User: Here is the target, a DUF3368 domain-containing protein: MPVVSDSTPLIHLAKIDRLELLREFFGEIIIPEAVYRECVLEGGNSEDALAIKNAKWIKVEKISDEKLKRALMLELDEGESEAIVLAIERNAELILIDDYDGREVARALGLKVVGTIGILLKAKLLGKIKSLREELERLKATGFWLSEEFYERILKETGEL
And here is the starting design, a 63-residue minibinder: MKKKKKSKKEEKKEFVIMLLQDLKTLKELLSNGPSFGGSSKERKEFRKKLRKIYDRLLDFLLD

Folding the sequences together gives this model.
């Protein structure tokens, strides 16, 4: 079953130099054209955009159902809408997506969701990263919003407090 | 109208919900996904850790 990703998990993992976790966990992943534009073309020469562009295990695929895309765009942005359409068209079991509203739409359509924090949690529990605290601090620095209250709770439950 | 200002309390609840979703997904992938990897013991240990974290976060949300 393929794994499809929205832009935000790719951008943030790339910004903290952890894009390779997705390869380790899922092998090849698929993104729609809108996500490629957001991550790579709109990112210019930034290090995260170049990392995503150079990741040969990330495949760009085109959606077919433009009507469903337009319907989803009543609530979601273009990247999220295309990612959900692609996930449906490819019978993906999992979509990587961070936005709350995008997650709720994906789940209503039968998709499993996981975001950037879930990937880092998996990595910590499998011993792929040494310090979840350090990774979450880097993630905060990229502009990723974290509730301070639950941030400390996650650290406690993973043994970092 | 969408994505208008949410209260900080609403944003905190959404954060916890998203964490619980992630933990649930990881548990389901562990049970059904061939790509998850690890030995039988490692997978059982991972599942126990996920359950504990999930239950503690759920208690916190209901608080």
């Amino acid at each position: 079953m393929p794994v499809v990703s929205d832009s935000t998990p790719l951008i943030h993992l790339a910004k903290i130099d952890r894009l390779e976790l997705l390869r380790e966990f899922f092998g090849e992943i698929i993104i729609p054209e809108a996500v490629y534009r957001e991550c790579v073309l709109e990112g210019g020469n930034s290090e995260d955009a170049l990392a995503i562009k150079n990741a040969k295990w990330i495949k760009v695929e085109k959606i077919s159902d433009e009507k469903l895309k337009r319907a989803l765009m009543l609530e979601l942005d273009e990247g999220e809408s295309e990612a959900i359409v692609l996930a449906i068209e490819r019978n993906a079991e999992l979509i990587l997506i961070d936005d709350y509203d995008g997650r709720e739409v994906a789940r209503a359509l039968g998709l499993k969701v996981v975001g950037t924090i879930g990937i880092l949690l998996k990595a910590k529990l499998l011993g792929k990263i040494k310090s979840l605290r350090e990774e979450l601090e880097r993630l905060k620095a990229t502009g990723f919003w974290l509730s301070e209250e639950f941030y400390e709770r996650i650290l406690k439950e993973t043994g970092e407090l | 109208m969408k994505k208008k200002k949410k209260s900080k309390k609403e944003e905190k609840k959404e954060f916890v919900i998203m964490l619980l979703q992630d933990l649930k997904t990881l548990k389901e992938l562990l049970s059904n996904g061939p790509s998850f990897g690890g030995s039988s013991k490692e997978r059982k240990e991972f599942r126990k850790k996920l359950r504990k974290i999930y239950d503690r976060l759920l208690d916190f949300l209901l608080d």
What does the site look like?

Expert: The target offers hydrophobic side chains such as I117, L125, W145 and F150, alongside charged ones such as R103, K112 and R153. The binder's first helix runs across this surface, while its second lies against target L125, F150 and E157. All structures and binding effects here are model predictions, so experiments might disagree. Each candidate is a mutation of the incumbent, the best design so far.

User: Give a verdict on S35N: tighter, looser, or the same predicted binding?

Expert: Tighter, by prediction. In a binder loop, S35 only grazes target F25, and the longer asparagine brushes both F25 and K122. Binder L23 and L26 also settle against target L121, although E28 and F36 lose contacts. The benefit may come from that repacking more than from the amide itself. S35N enters the incumbent.

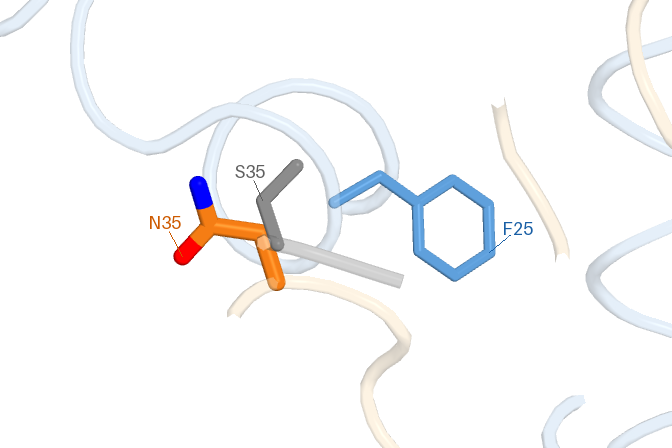
S35N beside target F25, with the old side chain gray, the new one orange and target residues blue. In every panel, a dashed line is a polar contact in that particular model; the text follows the consensus of the predictions, so the two can differ.

User: Statement: F60I would impair recognition of the target. True?

Expert: True, recognition is predicted to suffer. Both side chains pack against target F150 and R153 from the second helix, so the local contacts don't explain it. Farther away, binder E28 loses its salt bridge to target K112, which may contribute. F60 stays.

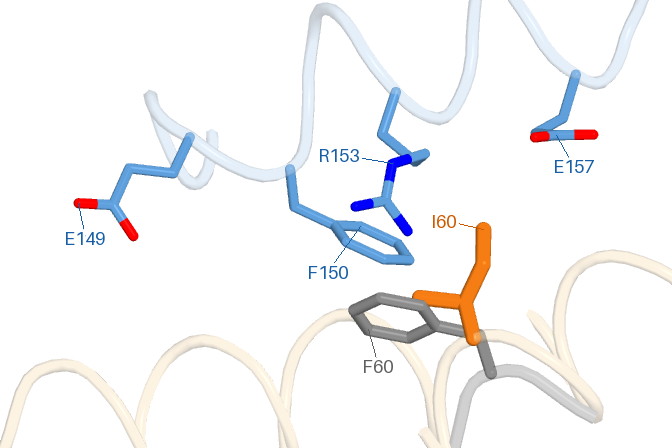
F60I with target E149, F150, R153 and E157.

User: Rate K12Y as positive, negative, or null for predicted affinity.

Expert: Positive, most likely. In the first helix, K12 forms a salt bridge with target E149 and rests on F150. Tyrosine gives up the charge pair but packs against E149, F150 and R153, and binder R56 gains a backbone hydrogen bond with R153. A broad ring plausibly covers this patch better than a flexible lysine. The incumbent now carries S35N and K12Y.

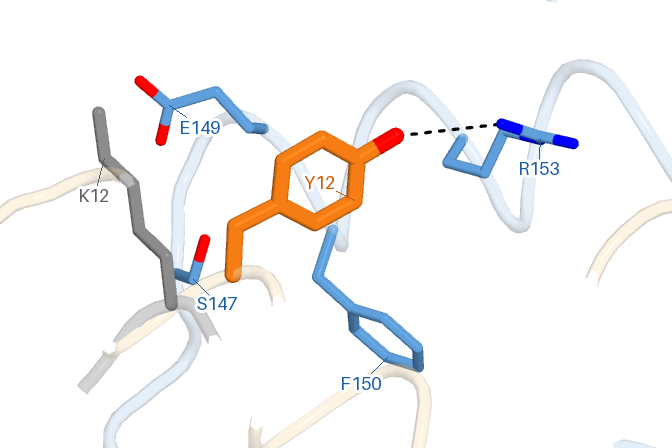
K12Y with target S147, E149, F150 and R153.

User: Claim: the M1K variant is a better binder than the incumbent. Agree or disagree?

Expert: Disagree; it is predicted to be about equal. The binder's terminal methionine has no stable contact, and lysine only skims target D99. Opposite charges on a loose, exposed end probably gain little, and the mutation is dropped.

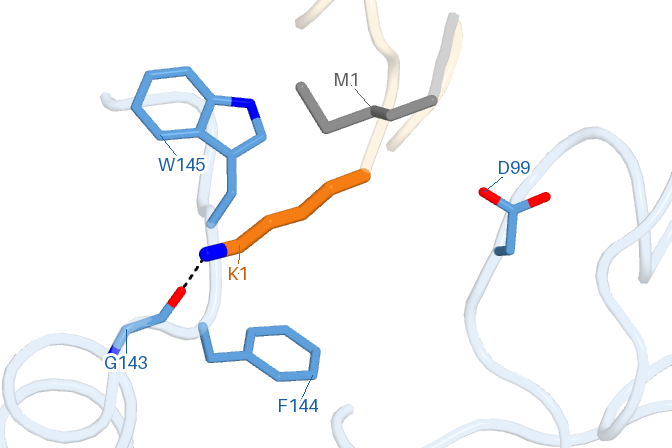
M1K near target D99 and W145, with the old binder overlaid on the new pose.

User: How does K8S alter the way the binder recognises the target?

Expert: Predicted recognition is essentially unchanged. Early in the first helix, K8 hardly reaches target E149, whereas serine hydrogen-bonds to it. Such a bond may do little more than replace one to water. K8 remains.

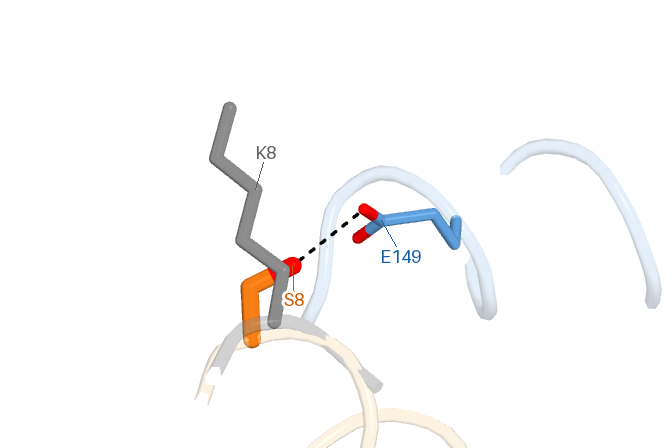
K8S beside target E149.

User: Does F46L disrupt the binder's association with the target?

Expert: Yes, the predicted association is weaker. From the second helix, F46 spans target K122, L125 and L126. Leucine reaches only L125, and binder K49 loses its own contact with that residue. The smaller side chain seems unable to cover the patch, so F46 stays.

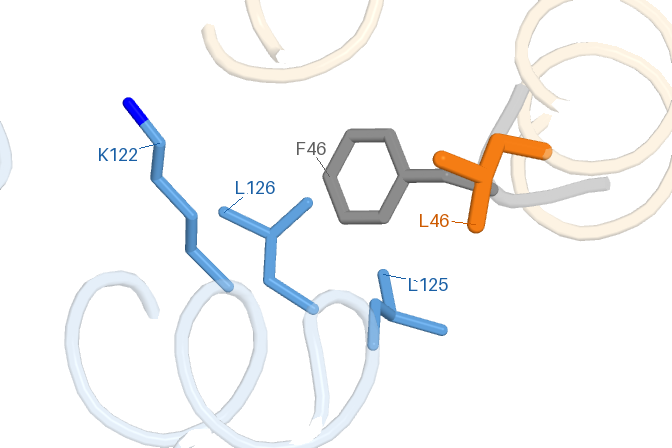
F46L with target K122, L125 and L126.

User: What's the verdict on D22E: tighter, looser, or the same?

Expert: Far looser, by prediction. Midway along the first helix, D22 forms a salt bridge with target R103, packs against V114 and G118, and hydrogen-bonds to the backbone of G115 and G118. Glutamate keeps the charge, yet the binder has no reliable placement with it. The extra methylene probably pushes the carboxylate out of a closely fitted site. The mutation is discarded.

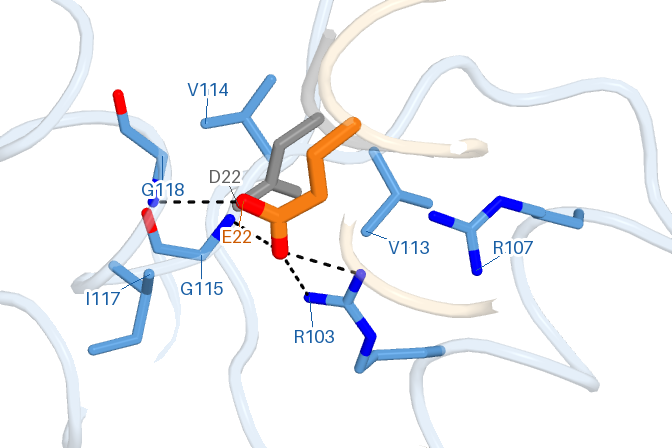
D22E with target R103, V114, G115 and G118.

User: Statement: D22I would impair recognition. True?

Expert: True, and the predicted damage is large. Isoleucine can neither pair with target R103 nor accept hydrogen bonds from the glycine backbone. The binder adopts a different pose, with I22 making no lasting contact, which suggests that aspartate helps fix its position. The incumbent stands.

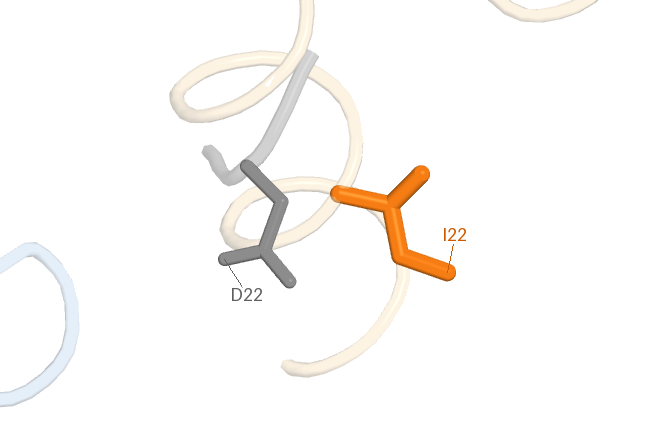
D22I with the old binder overlaid on the new pose and no target residue close enough to draw.

User: Is L29F positive, negative, or null for affinity?

Expert: Negative, most likely, in the predictions. Late in the first helix, L29 lies on target K112, and phenylalanine adds E93 and L94. Binder R56 loses its backbone bond with target R153, but the contacts offer no clear explanation. Touching more residues need not mean a better fit, and L29 is kept.

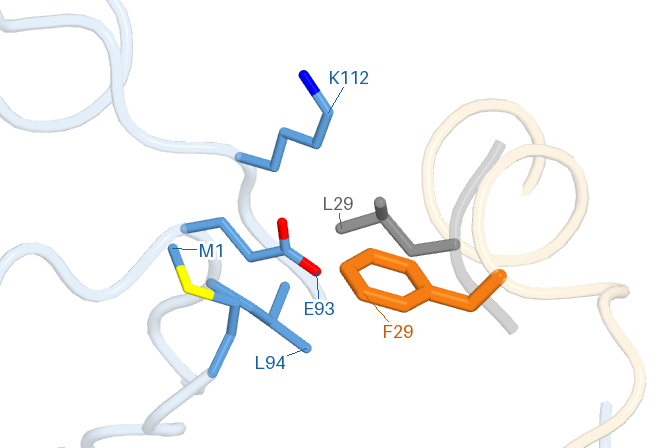
L29F with target E93, L94 and K112.

User: Claim: D22F makes a better binder than the incumbent. Agree?

Expert: Disagree; it is predicted to bind far worse. Aspartate's salt bridge and backbone bonds vanish, the pose changes, and F22 finds no consistent partner. Together with glutamate and isoleucine, this suggests the site needs both a negative charge and a short reach. D22 stays.

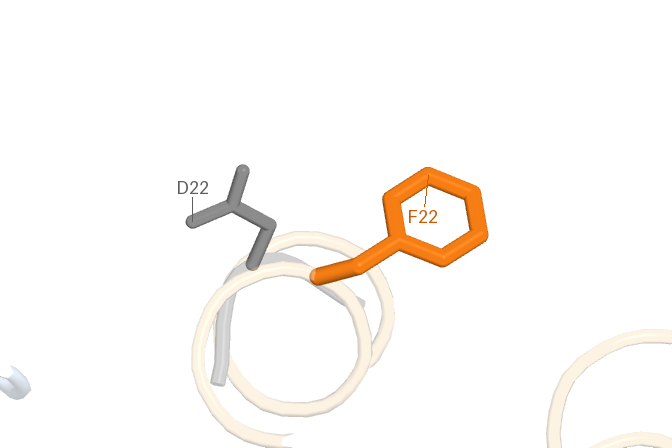
D22F with the old binder overlaid on the new pose and no target residue within drawing range.

User: How does E14R affect recognition?

Expert: It is predicted to stay about the same. Both glutamate and arginine lean on target Y100 from the first helix. That contact probably uses the side chain's hydrocarbon stem, leaving the charge at its tip unimportant. E14 is retained.

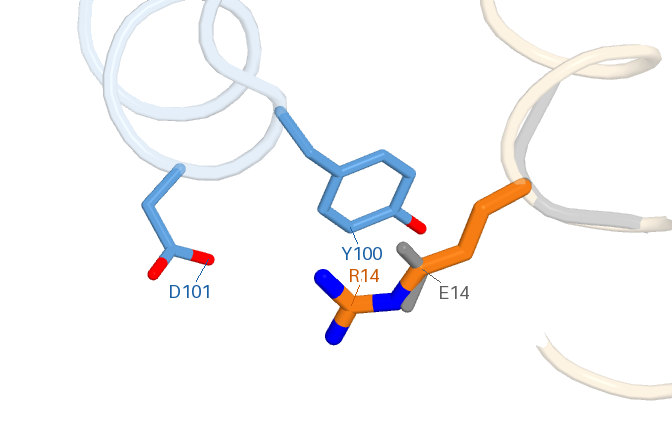
E14R with target Y100 and D101.

User: Does Y12D disrupt association?

Expert: Yes, the predictions say it does. Tyrosine packs on target E149, F150 and R153. Aspartate still touches F150 and gains a hydrogen bond to S147, but it brings a negative charge close to E149. Repulsion and the loss of the ring are both plausible causes. Y12 stays.

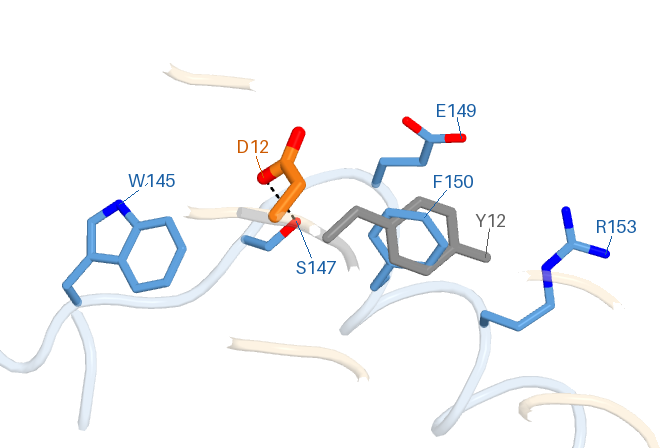
Y12D with target S147, E149, F150 and R153.

User: Your verdict on L30H: tighter, looser, or the same?

Expert: About the same, as modelled. Near the end of the first helix, L30 packs against target F26 and K122 and has a backbone hydrogen bond with K122. Histidine just brushes K122, while binder V16 and T25 pick up contacts and Q21 and N35 lose some. Either these shifts balance out or leucine contributes little. The incumbent is unchanged.

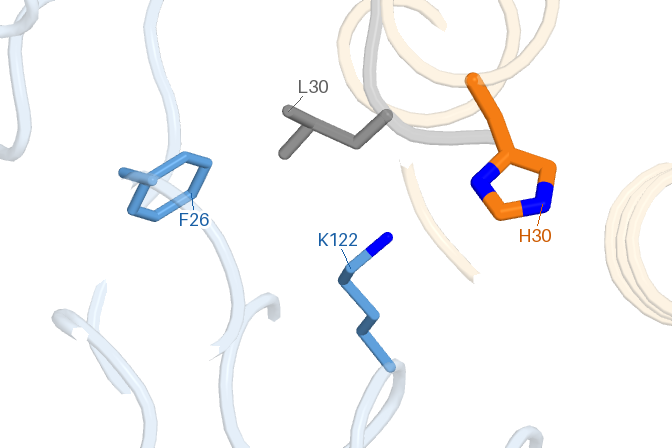
L30H with target F26 and K122.

User: Statement: Y12F would impair recognition. True?

Expert: Not true; predicted recognition holds steady. Phenylalanine keeps the packing on target E149 and F150, though not on R153. Since lysine and aspartate both fare worse than tyrosine, the ring appears to matter more than its hydroxyl. With no clear gain, Y12 remains.

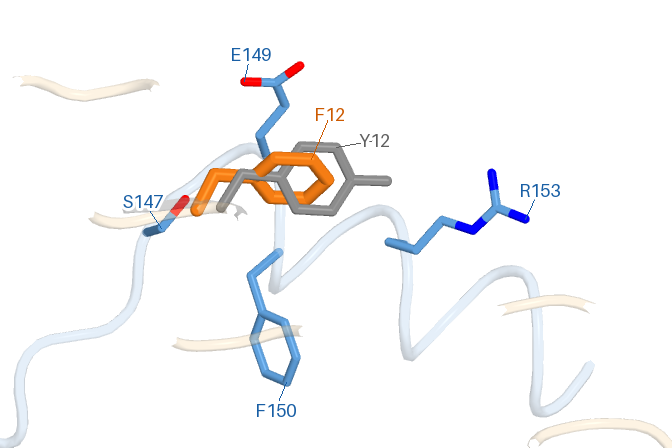
Y12F with target S147, E149, F150 and R153.

User: Rate L19V for affinity: positive, negative, or null?

Expert: Most likely negative, according to the predictions. L19 reaches from the first helix to target F150 and I154. The shorter valine keeps F150 but trades I154 for I117, and binder Y12, Q21 and L23 also lose contacts. Valine probably fills this hydrophobic space less well, and it is less suited to a helix. L19 is kept.

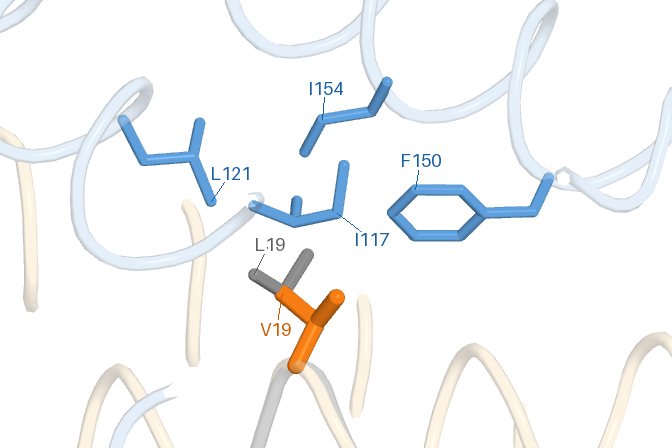
L19V with target I117, L121, F150 and I154.

User: Claim: the F60E variant binds better than the incumbent. Agree or disagree?

Expert: Disagree; the two are about equal in predicted binding. In the present incumbent, F60 makes only glancing contact with target R153. Glutamate forms a salt bridge there, perhaps offset by binder L23, L50 and R56 losing contacts. A ring therefore seems dispensable here, although isoleucine does worse in the design without K12Y. F60E is not adopted.

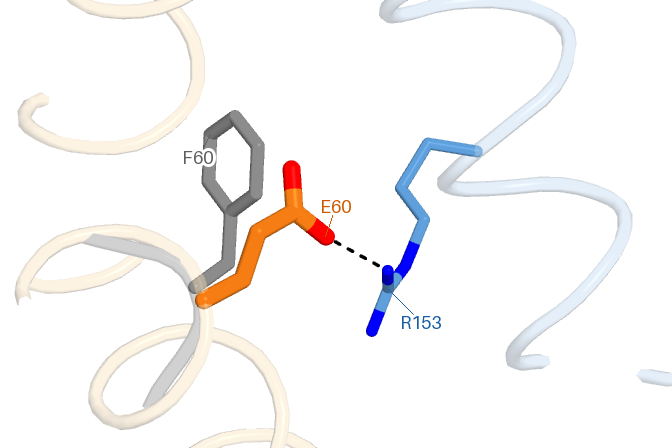
F60E beside target R153.

User: Which design is best overall?

Expert: The one carrying S35N and K12Y, which has a confidently modelled interface and is predicted to bind far better than the start: MKKKKKSKKEEYKEFVIMLLQDLKTLKELLSNGPNFGGSSKERKEFRKKLRKIYDRLLDFLLD

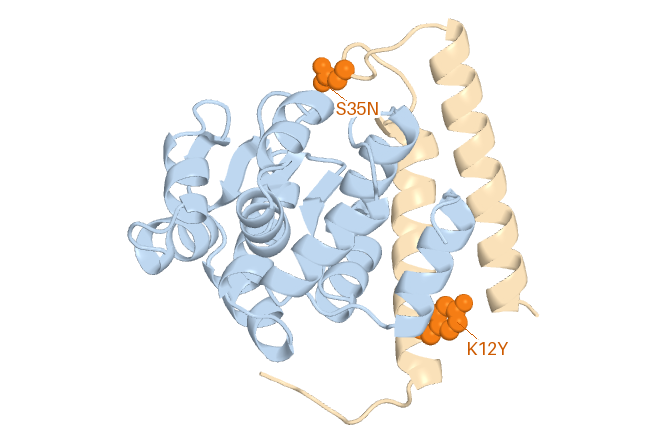
The final complex, with the target pale blue, the binder pale orange and the mutated side chains as orange spheres.

User: So what does this target want from a binder?

Expert: Above all, the predictions favor aspartate at binder position 22, paired with target R103 and the backbone of G115 and G118. They also favor an aromatic ring at 12 over target E149 and F150, leucine at 19 against F150 and I154, and phenylalanine at 46 across K122, L125 and L126. Asparagine is preferred to serine at 35, near target F25. Binder F15, M18 and Q21 make broad contacts too, but their importance is untested.

The mutations tried at binder positions 1, 8, 14 and 30 make little predicted difference, and neither does adding a salt bridge at 60. The predictions argue against longer or nonpolar side chains at 22, aspartate at 12, smaller side chains at 19 or 46, phenylalanine at 29 and isoleucine at 60.